The target is a bacterial poly(A) polymerase, or possibly one domain of it. Its binding site combines an exposed strand edge with neighbouring helices and loops rich in hydrophobic side chains.

Target sequence: MKVSNVTDVNKLFEVIDSCKGRVELVTGEGDRLNLKSKLAQYVSLANIFSVGTIPELELVAYEPEDIQKLMEFMING

The starting design is a 76-residue minibinder with two strands and two helices: GELIITIRRERPLELTEEGRRAQRALEELVEEVKAAEGRLSPAEEAEIDRRFKALADIAGRYMREAGPEPRMTLNQ

Co-folded model of the target and the binder:
């Protein structure tokens, strides 16, 4: 599924904050950051800024309700 | 099941001077939070969150301008 742009990073983190379960950022090296932690959110934003060639970043959600919230945001976003 | 949203860029992120300042400010914020070792007061946390939100706005502008669209994969 192709998703429109992620144009509101603050709104993305608000949606993640509202999720009930884990939401992870997976780096190209396979490290997983639990975005329910504010420190991990800060670090993830720093990763977005830090590379001249941006590595592949993955957001992973597990709970069905959380998945629905994130899909709705990414589609409408 | 799980949802996987992949963000992949075909071009380097090109930072303006504003972007470079934001990057440095964010690195400092991360170091401040690490140095506090969980001992921030609610007022300090709110101020840090305010700073983060301003930096996230800047990041959102660069993601709109610089990156390819994210891909979404639903694993069940």
């Amino acid at each position: 599924m192709k998703v429109s742009n992620v144009t509101d990073v603050n709104k993305l983190f608000e949606v993640i904050d509202s999720c009930k379960g884990r939401v992870e950022l997976v780096t190209g090296e396979g490290d997983r950051l639990n975005l329910k932690s504010k420190l991990a959110q800060y670090v993830s934003l720093a990763n977005i800024f830090s590379v001249g060639t941006i590595p592949e970043l993955e957001l992973v959600a597990y709970e069905p309700e959380d998945i629905q919230k994130l899909m709705e945001f990414m589609i409408n976003g | 099941g799980e949802l996987i949203i992949t963000i992949r860029r075909e071009r380097p992120l090109e930072l303006t001077e504003e972007g470079r300042r934001a990057q440095r400010a964010l690195e400092e914020l991360v170091e401040e939070v690490k140095a506090a070792e969980g001992r921030l007061s609610p007022a300090e946390e709110a101020e840090i969150d305010r700073r983060f939100k301003a930096l996230a706005d800047i990041a959102g502008r660069y993601m709109r301008e610089a990156g390819p669209e994210p891909r979404m994969t639903l694993n069940q």

All structures and binding outcomes here are computed predictions, and none comes from an experiment. Each design mutates the parent sequence, meaning the best one so far, and all mutations are in the binder.

## Design 1: L26Y and E69S

What happens with L26Y in the first helix and E69S in the second strand?

Prediction: The design is predicted to bind far worse, and no reliable complex emerges. Binder Leu26 normally sits against target Leu45, Ala46 and Phe49, while binder Glu69 only grazes target Val3. A bulky tyrosine may crowd that hydrophobic patch, though neither mutation is tested alone.

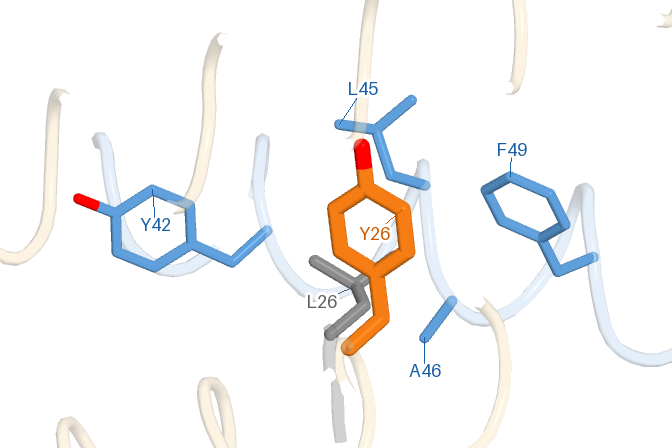
L26Y, with the old side chain gray, the new one orange, and target Tyr42, Leu45, Ala46 and Phe49 blue. The close-ups each come from a single predicted structure, whose polar contacts are dashed; some don't hold up in repeat predictions, and the text doesn't count them.

## Design 2: R71K

Does R71K, in the second strand, make a difference?

Prediction: Modelled binding is about the same. Both residues are positively charged, and neither holds a lasting contact with the target here. Binder Leu15 gains a contact with target Val51, but the parent sequence stays.

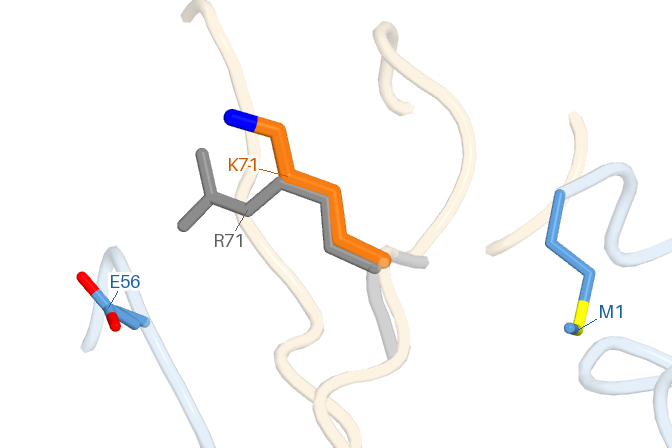
R71K with target Met1 and Glu56.

## Design 3: E2L and K34G

How does the binder respond to E2L in the first strand and K34G in the first helix?

Prediction: It is predicted to bind about as well, and neither mutation is kept. Leucine lies against target Val60 and Tyr62 as glutamate does, suggesting that this contact needs no charge. Glycine gives up the contact with target Leu39, and two binder strand residues, Ile4 and Leu74, lose some packing, all without an evident net cost.

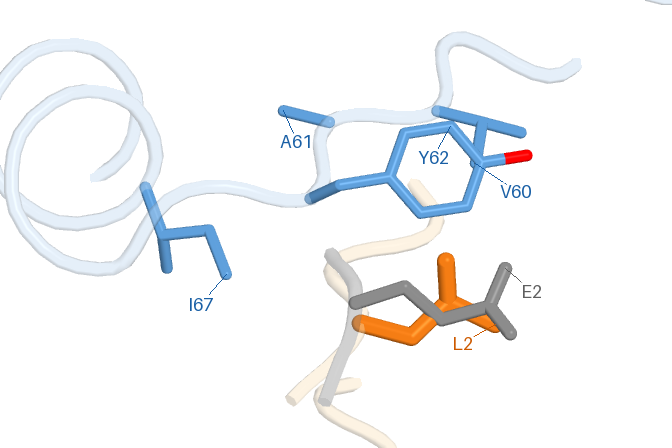
E2L with target Val60, Ala61, Tyr62 and Ile67.

## Design 4: G1W and K53L

What follows from G1W at the N-terminus and K53L in the second helix?

Prediction: Worse binding is predicted, with the binder's placement uncertain. In the parent sequence, Gly1 only brushes the target, while Lys53 rests on target Asn10 and hydrogen-bonds to it through its own backbone. Either the added terminal bulk or a hydrophobic residue beside that polar amide could be responsible.

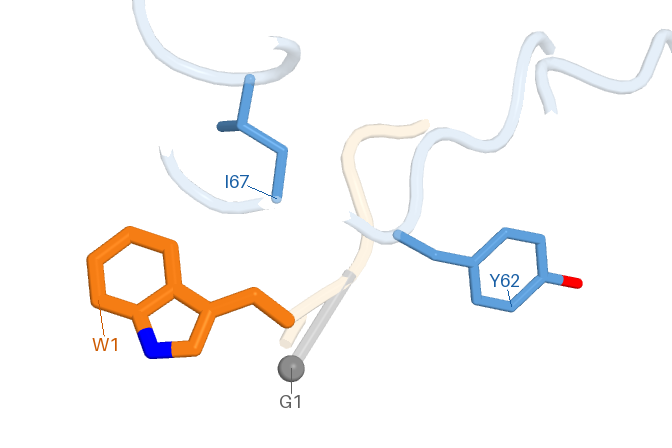
G1W with target Tyr62 and Ile67.

## Design 5: I5M and D49Y

What is the effect of I5M in the first strand together with D49Y in the second helix?

Prediction: This design is predicted to bind far worse and has no dependable docked structure. Binder Ile5 pairs its backbone with target Leu59 and packs against Leu59 and Met74, while binder Asp49 forms a salt bridge with target Lys38. The mutations remove both a strand-favouring branched side chain and a complementary charge, so either might matter.

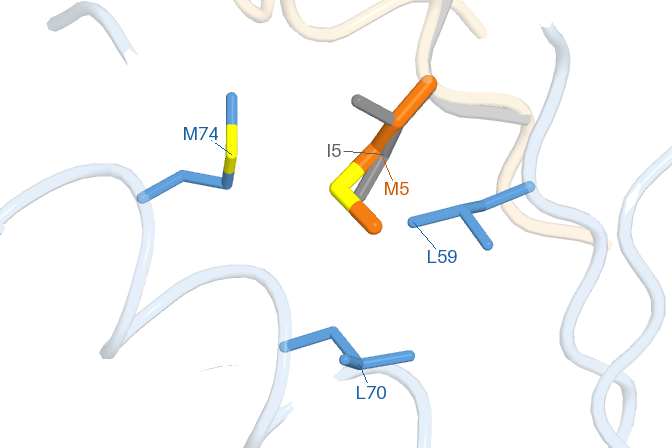
I5M with target Leu59, Leu70 and Met74.

## Design 6: D49Y

What does D49Y do alone?

Prediction: The binder is predicted to bind worse, again without a trustworthy placement. Neutral tyrosine cannot replace the salt bridge to target Lys38, which probably explains the loss. The drop is smaller than in design 5, suggesting that I5M adds its own cost there.

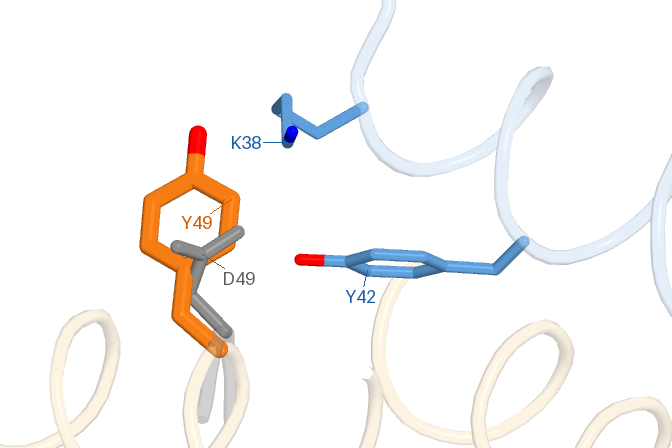
D49Y, overlaid on the parent sequence's pose, with target Lys38 and Tyr42.

## Design 7: L29R

How does L29R, in the first helix, affect binding?

Prediction: Predicted binding is far worse, and the complex cannot be modelled with confidence. Binder Leu29 lies against target Tyr42, as do binder Val30, Val33, Ile48 and Phe52. A long, charged arginine probably disrupts this hydrophobic cluster.

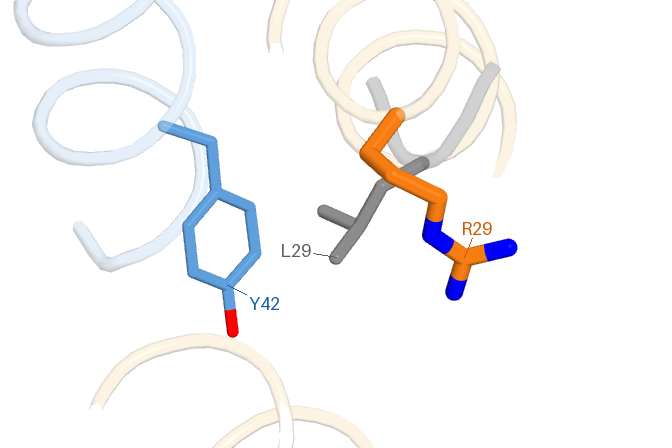
L29R, overlaid on the parent sequence's pose, with target Tyr42.

## Design 8: I7M

What comes of I7M in the first strand?

Prediction: The design is predicted to bind better and becomes the parent sequence. Both residues make the same backbone hydrogen bond with target Leu57, so the contacts do not explain the gain. Flexible methionine may simply fit this spot more easily.

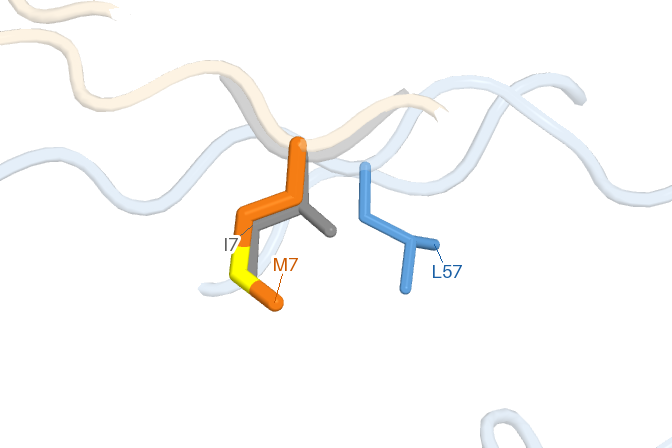
I7M with target Leu57.

## Design 9: K53Y

How does K53Y, in the second helix, fare?

Prediction: Far worse binding is expected, and no clear binding arrangement appears. Binder Lys53 packs and hydrogen-bonds with target Asn10. Since that bond uses the binder's backbone, the loss probably reflects side-chain shape or charge. A preference for flexible, positive lysine would also fit design 4, which has leucine here.

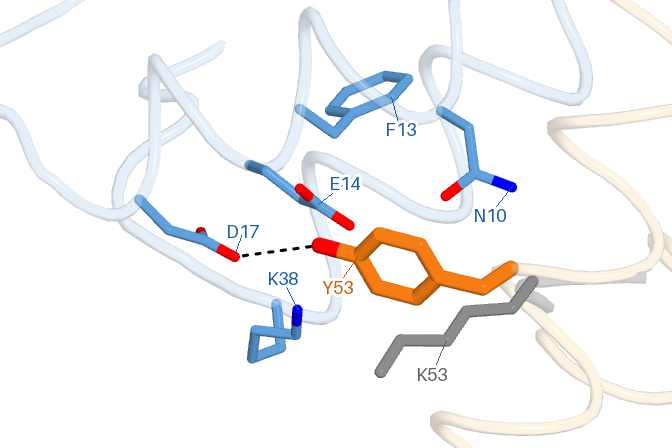
K53Y with target Asn10, Phe13, Glu14, Asp17 and Lys38.

## Design 10: G60L

What happens when G60L adds a side chain to the second helix?

Prediction: The binder is predicted to bind far worse, and its position becomes uncertain. Binder Gly60 makes only glancing contact with target Thr7 and Val9. The helix probably passes too close to leave room for leucine, so a lightly contacting position is not necessarily free to change.

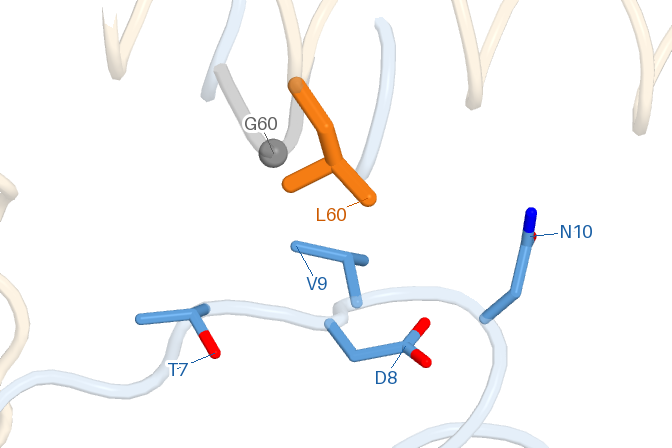
G60L with target Thr7, Asp8, Val9 and Asn10.

## Design 11: V33A and P68I

What results from V33A in the first helix and P68I in the second strand?

Prediction: This design is predicted to bind far better, and both mutations join the parent sequence. Binder Ala33 keeps valine's contact with target Tyr42 but loses Leu39. Binder Ile68 lightly touches target Val6 and Thr7, where proline has no lasting contact. A few contacts disappear elsewhere, so packing alone does not explain the gain. Isoleucine may suit a strand better than proline, but the two mutations cannot be separated.

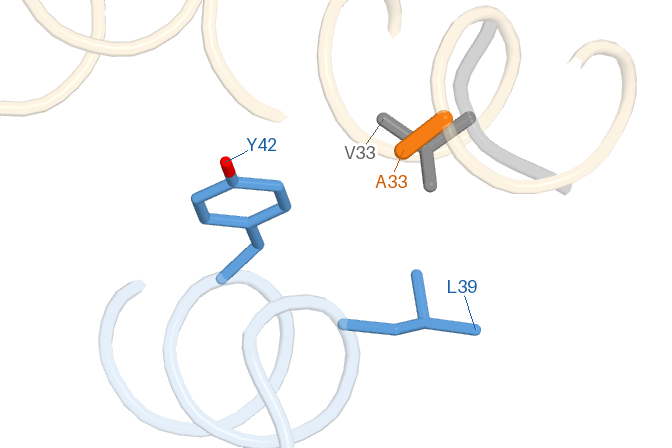
V33A with target Leu39 and Tyr42.

## Design 12: I4W and L74W

What do I4W and L74W, one in each strand, do together?

Prediction: The result is predicted to bind worse. Binder Trp4 keeps isoleucine's contacts with target Glu58 and Val60 and adds Val26, while binder Trp74 keeps target Ile67 and adds Met71. Among other shifts, however, binder Ile5 stops packing against target Leu59. The large rings may gain surface at the expense of a close fit along the strand.

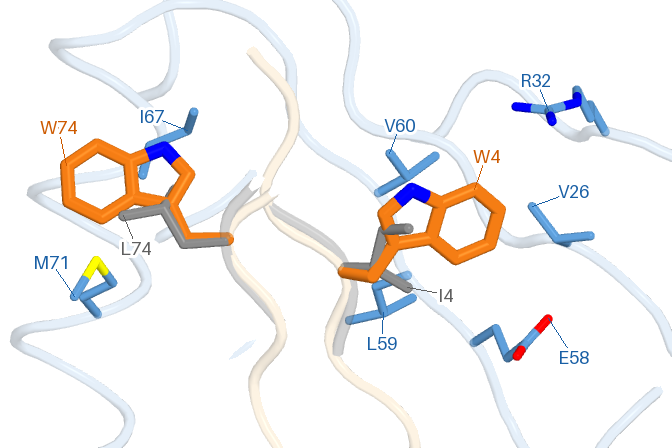
I4W and L74W with target Val26, Glu58, Leu59, Val60, Ile67 and Met71.

## Design 13: M63T

How does M63T, late in the second helix, affect the complex?

Prediction: Binding is predicted to be worse. Binder Met63 packs against target Thr7 and Ile48, whereas threonine scarcely reaches either. A long nonpolar side chain seems useful for spanning this gap, and threonine is also less favourable in a helix.

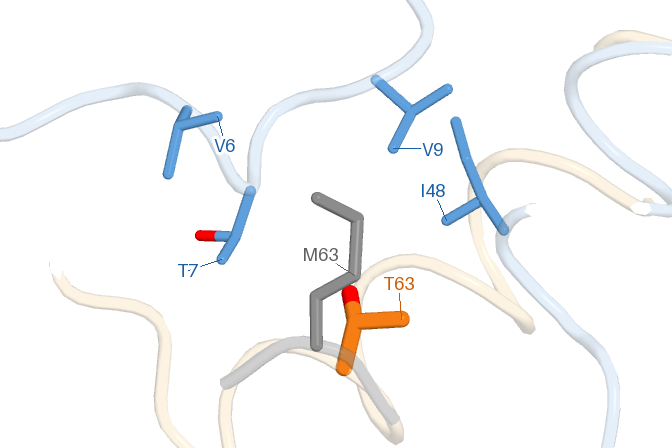
M63T with target Val6, Thr7, Val9 and Ile48.

## Design 14: R9V

What does R9V do at the end of the first strand?

Prediction: The design is predicted to bind worse. Binder Arg9 hydrogen-bonds to the backbone of target Thr53 and lies along Ile54 and Pro55. Valine instead makes a backbone bond with target Pro55, and binder contacts with target Val51 and Ile48 are lost elsewhere. Arginine's reach and hydrogen-bond donors probably help hold this target loop.

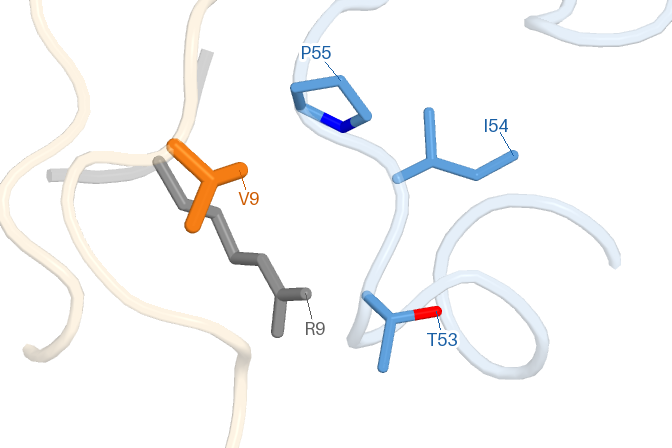
R9V with target Thr53, Ile54 and Pro55.

## Design 15: V30L

What is the effect of V30L in the first helix?

Prediction: Expected binding is essentially unchanged, so the parent sequence keeps valine. Leucine retains the contacts with target Tyr42 and Val43 and also reaches Leu39. The position appears to accept either aliphatic residue, with no clear reward for the extra contact.

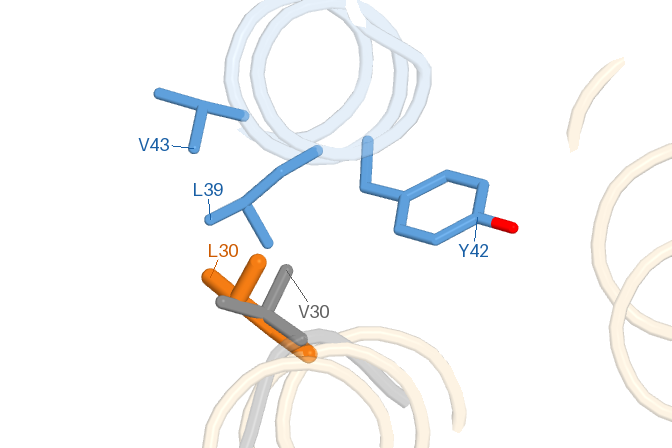
V30L with target Leu39, Tyr42 and Val43.

## Design 16: A56L and M63T

What happens when A56L accompanies M63T in the second helix?

Prediction: The combination is predicted to bind far worse. Binder Ala56 touches only target Val9, while leucine also meets Asn10, Phe13 and Leu45. Binder Thr63 again makes only faint contact, and binder Lys53 loses its hydrogen bond to target Asn10. The drop exceeds that of M63T alone, suggesting that leucine adds a cost, perhaps by wedging the helix away.

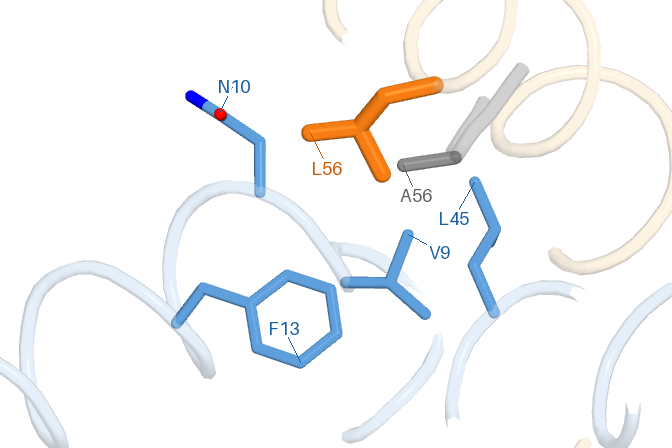
A56L with target Val9, Asn10, Phe13 and Leu45.

## Design 17: L3V

How does the binder fare with L3V in the first strand?

Prediction: It is predicted to bind far worse. Valine keeps leucine's backbone bond to target Ala61 and its contact with Ile67, but packs against Ala61 and no longer reaches Met71. The binder's second strand gains backbone bonds while losing packing on target Met74 and Ile67. Leucine's length probably helps seat both strands against this target helix.

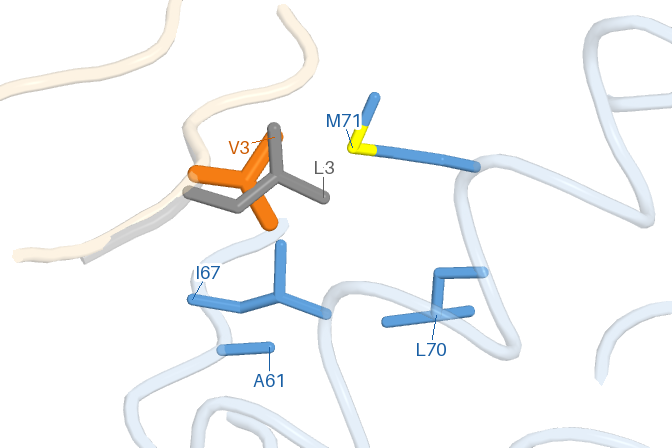
L3V with target Ala61, Ile67, Leu70 and Met71.

## Design 18: P70T

What follows from P70T in the second strand?

Prediction: Better binding is predicted, and the mutation is kept. Threonine retains proline's contacts with target Val3 and Val6, loses Met74, and adds a hydrogen bond to the Val3 backbone. Proline has no donor for such a bond, which may explain the gain. Elsewhere, binder Arg9 bonds to the backbone of target Ile48, binder Asp49 bonds to target Tyr42, and binder Leu13 regains target Phe49.

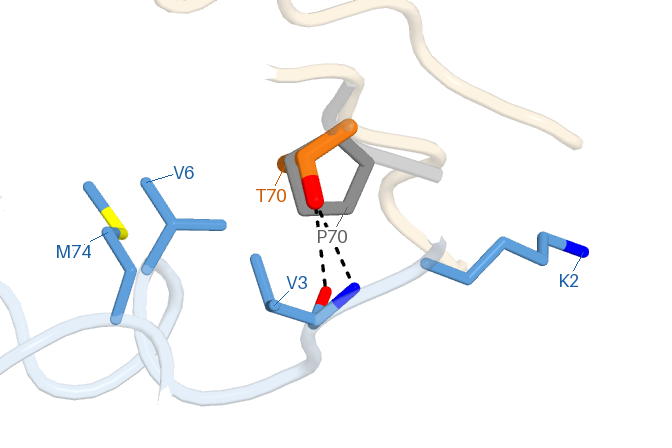
P70T with target Lys2, Val3, Val6 and Met74.

## What this target wants from a binder

The best design carries I7M, V33A, P68I and P70T. It is predicted to bind far better than the start, with a confidently modelled interface.

Final sequence: GELIITMRRERPLELTEEGRRAQRALEELVEEAKAAEGRLSPAEEAEIDRRFKALADIAGRYMREAGIETRMTLNQ

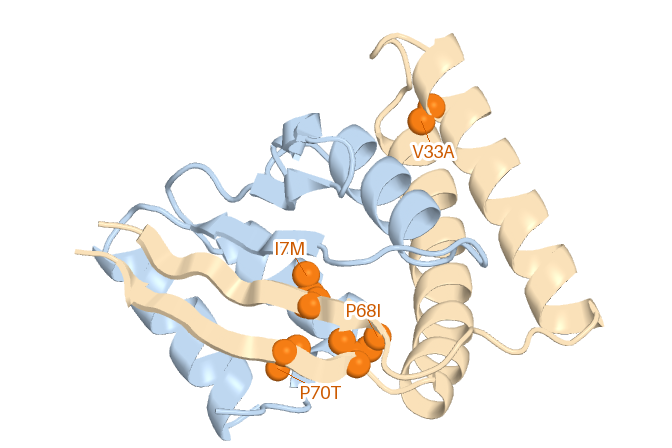
The whole final complex, with the target pale blue, the binder pale orange, and side chains that differ from the start as orange spheres.

The predictions favour a first strand that pairs with the backbone of target Leu57, Leu59 and Ala61, using hydrophobic Met7, Ile5 and Leu3 on the binder, followed by Arg9 to bond to the adjoining target loop. In the second strand they favour hydrogen-bonding Thr70, while Ile68 is supported only together with Ala33 in the first helix.

On the binder's helices, they favour nonpolar residues around target Tyr42 and Phe49, notably Leu26 and Leu29, alongside Phe52, which is never varied. The second helix does best with acidic Asp49 facing target Lys38, Lys53 beside target Asn10, small residues at 56 and 60, and a long Met63.

They argue against bulk at binder positions 56 and 60, arginine at 29, tyrosine at 49 or 53, and shorter side chains at 3, 9 and 63. Positions 2, 30, 34 and 71 tolerate the mutations tried, and enlarging a side chain to touch more of the target does not by itself improve predicted binding.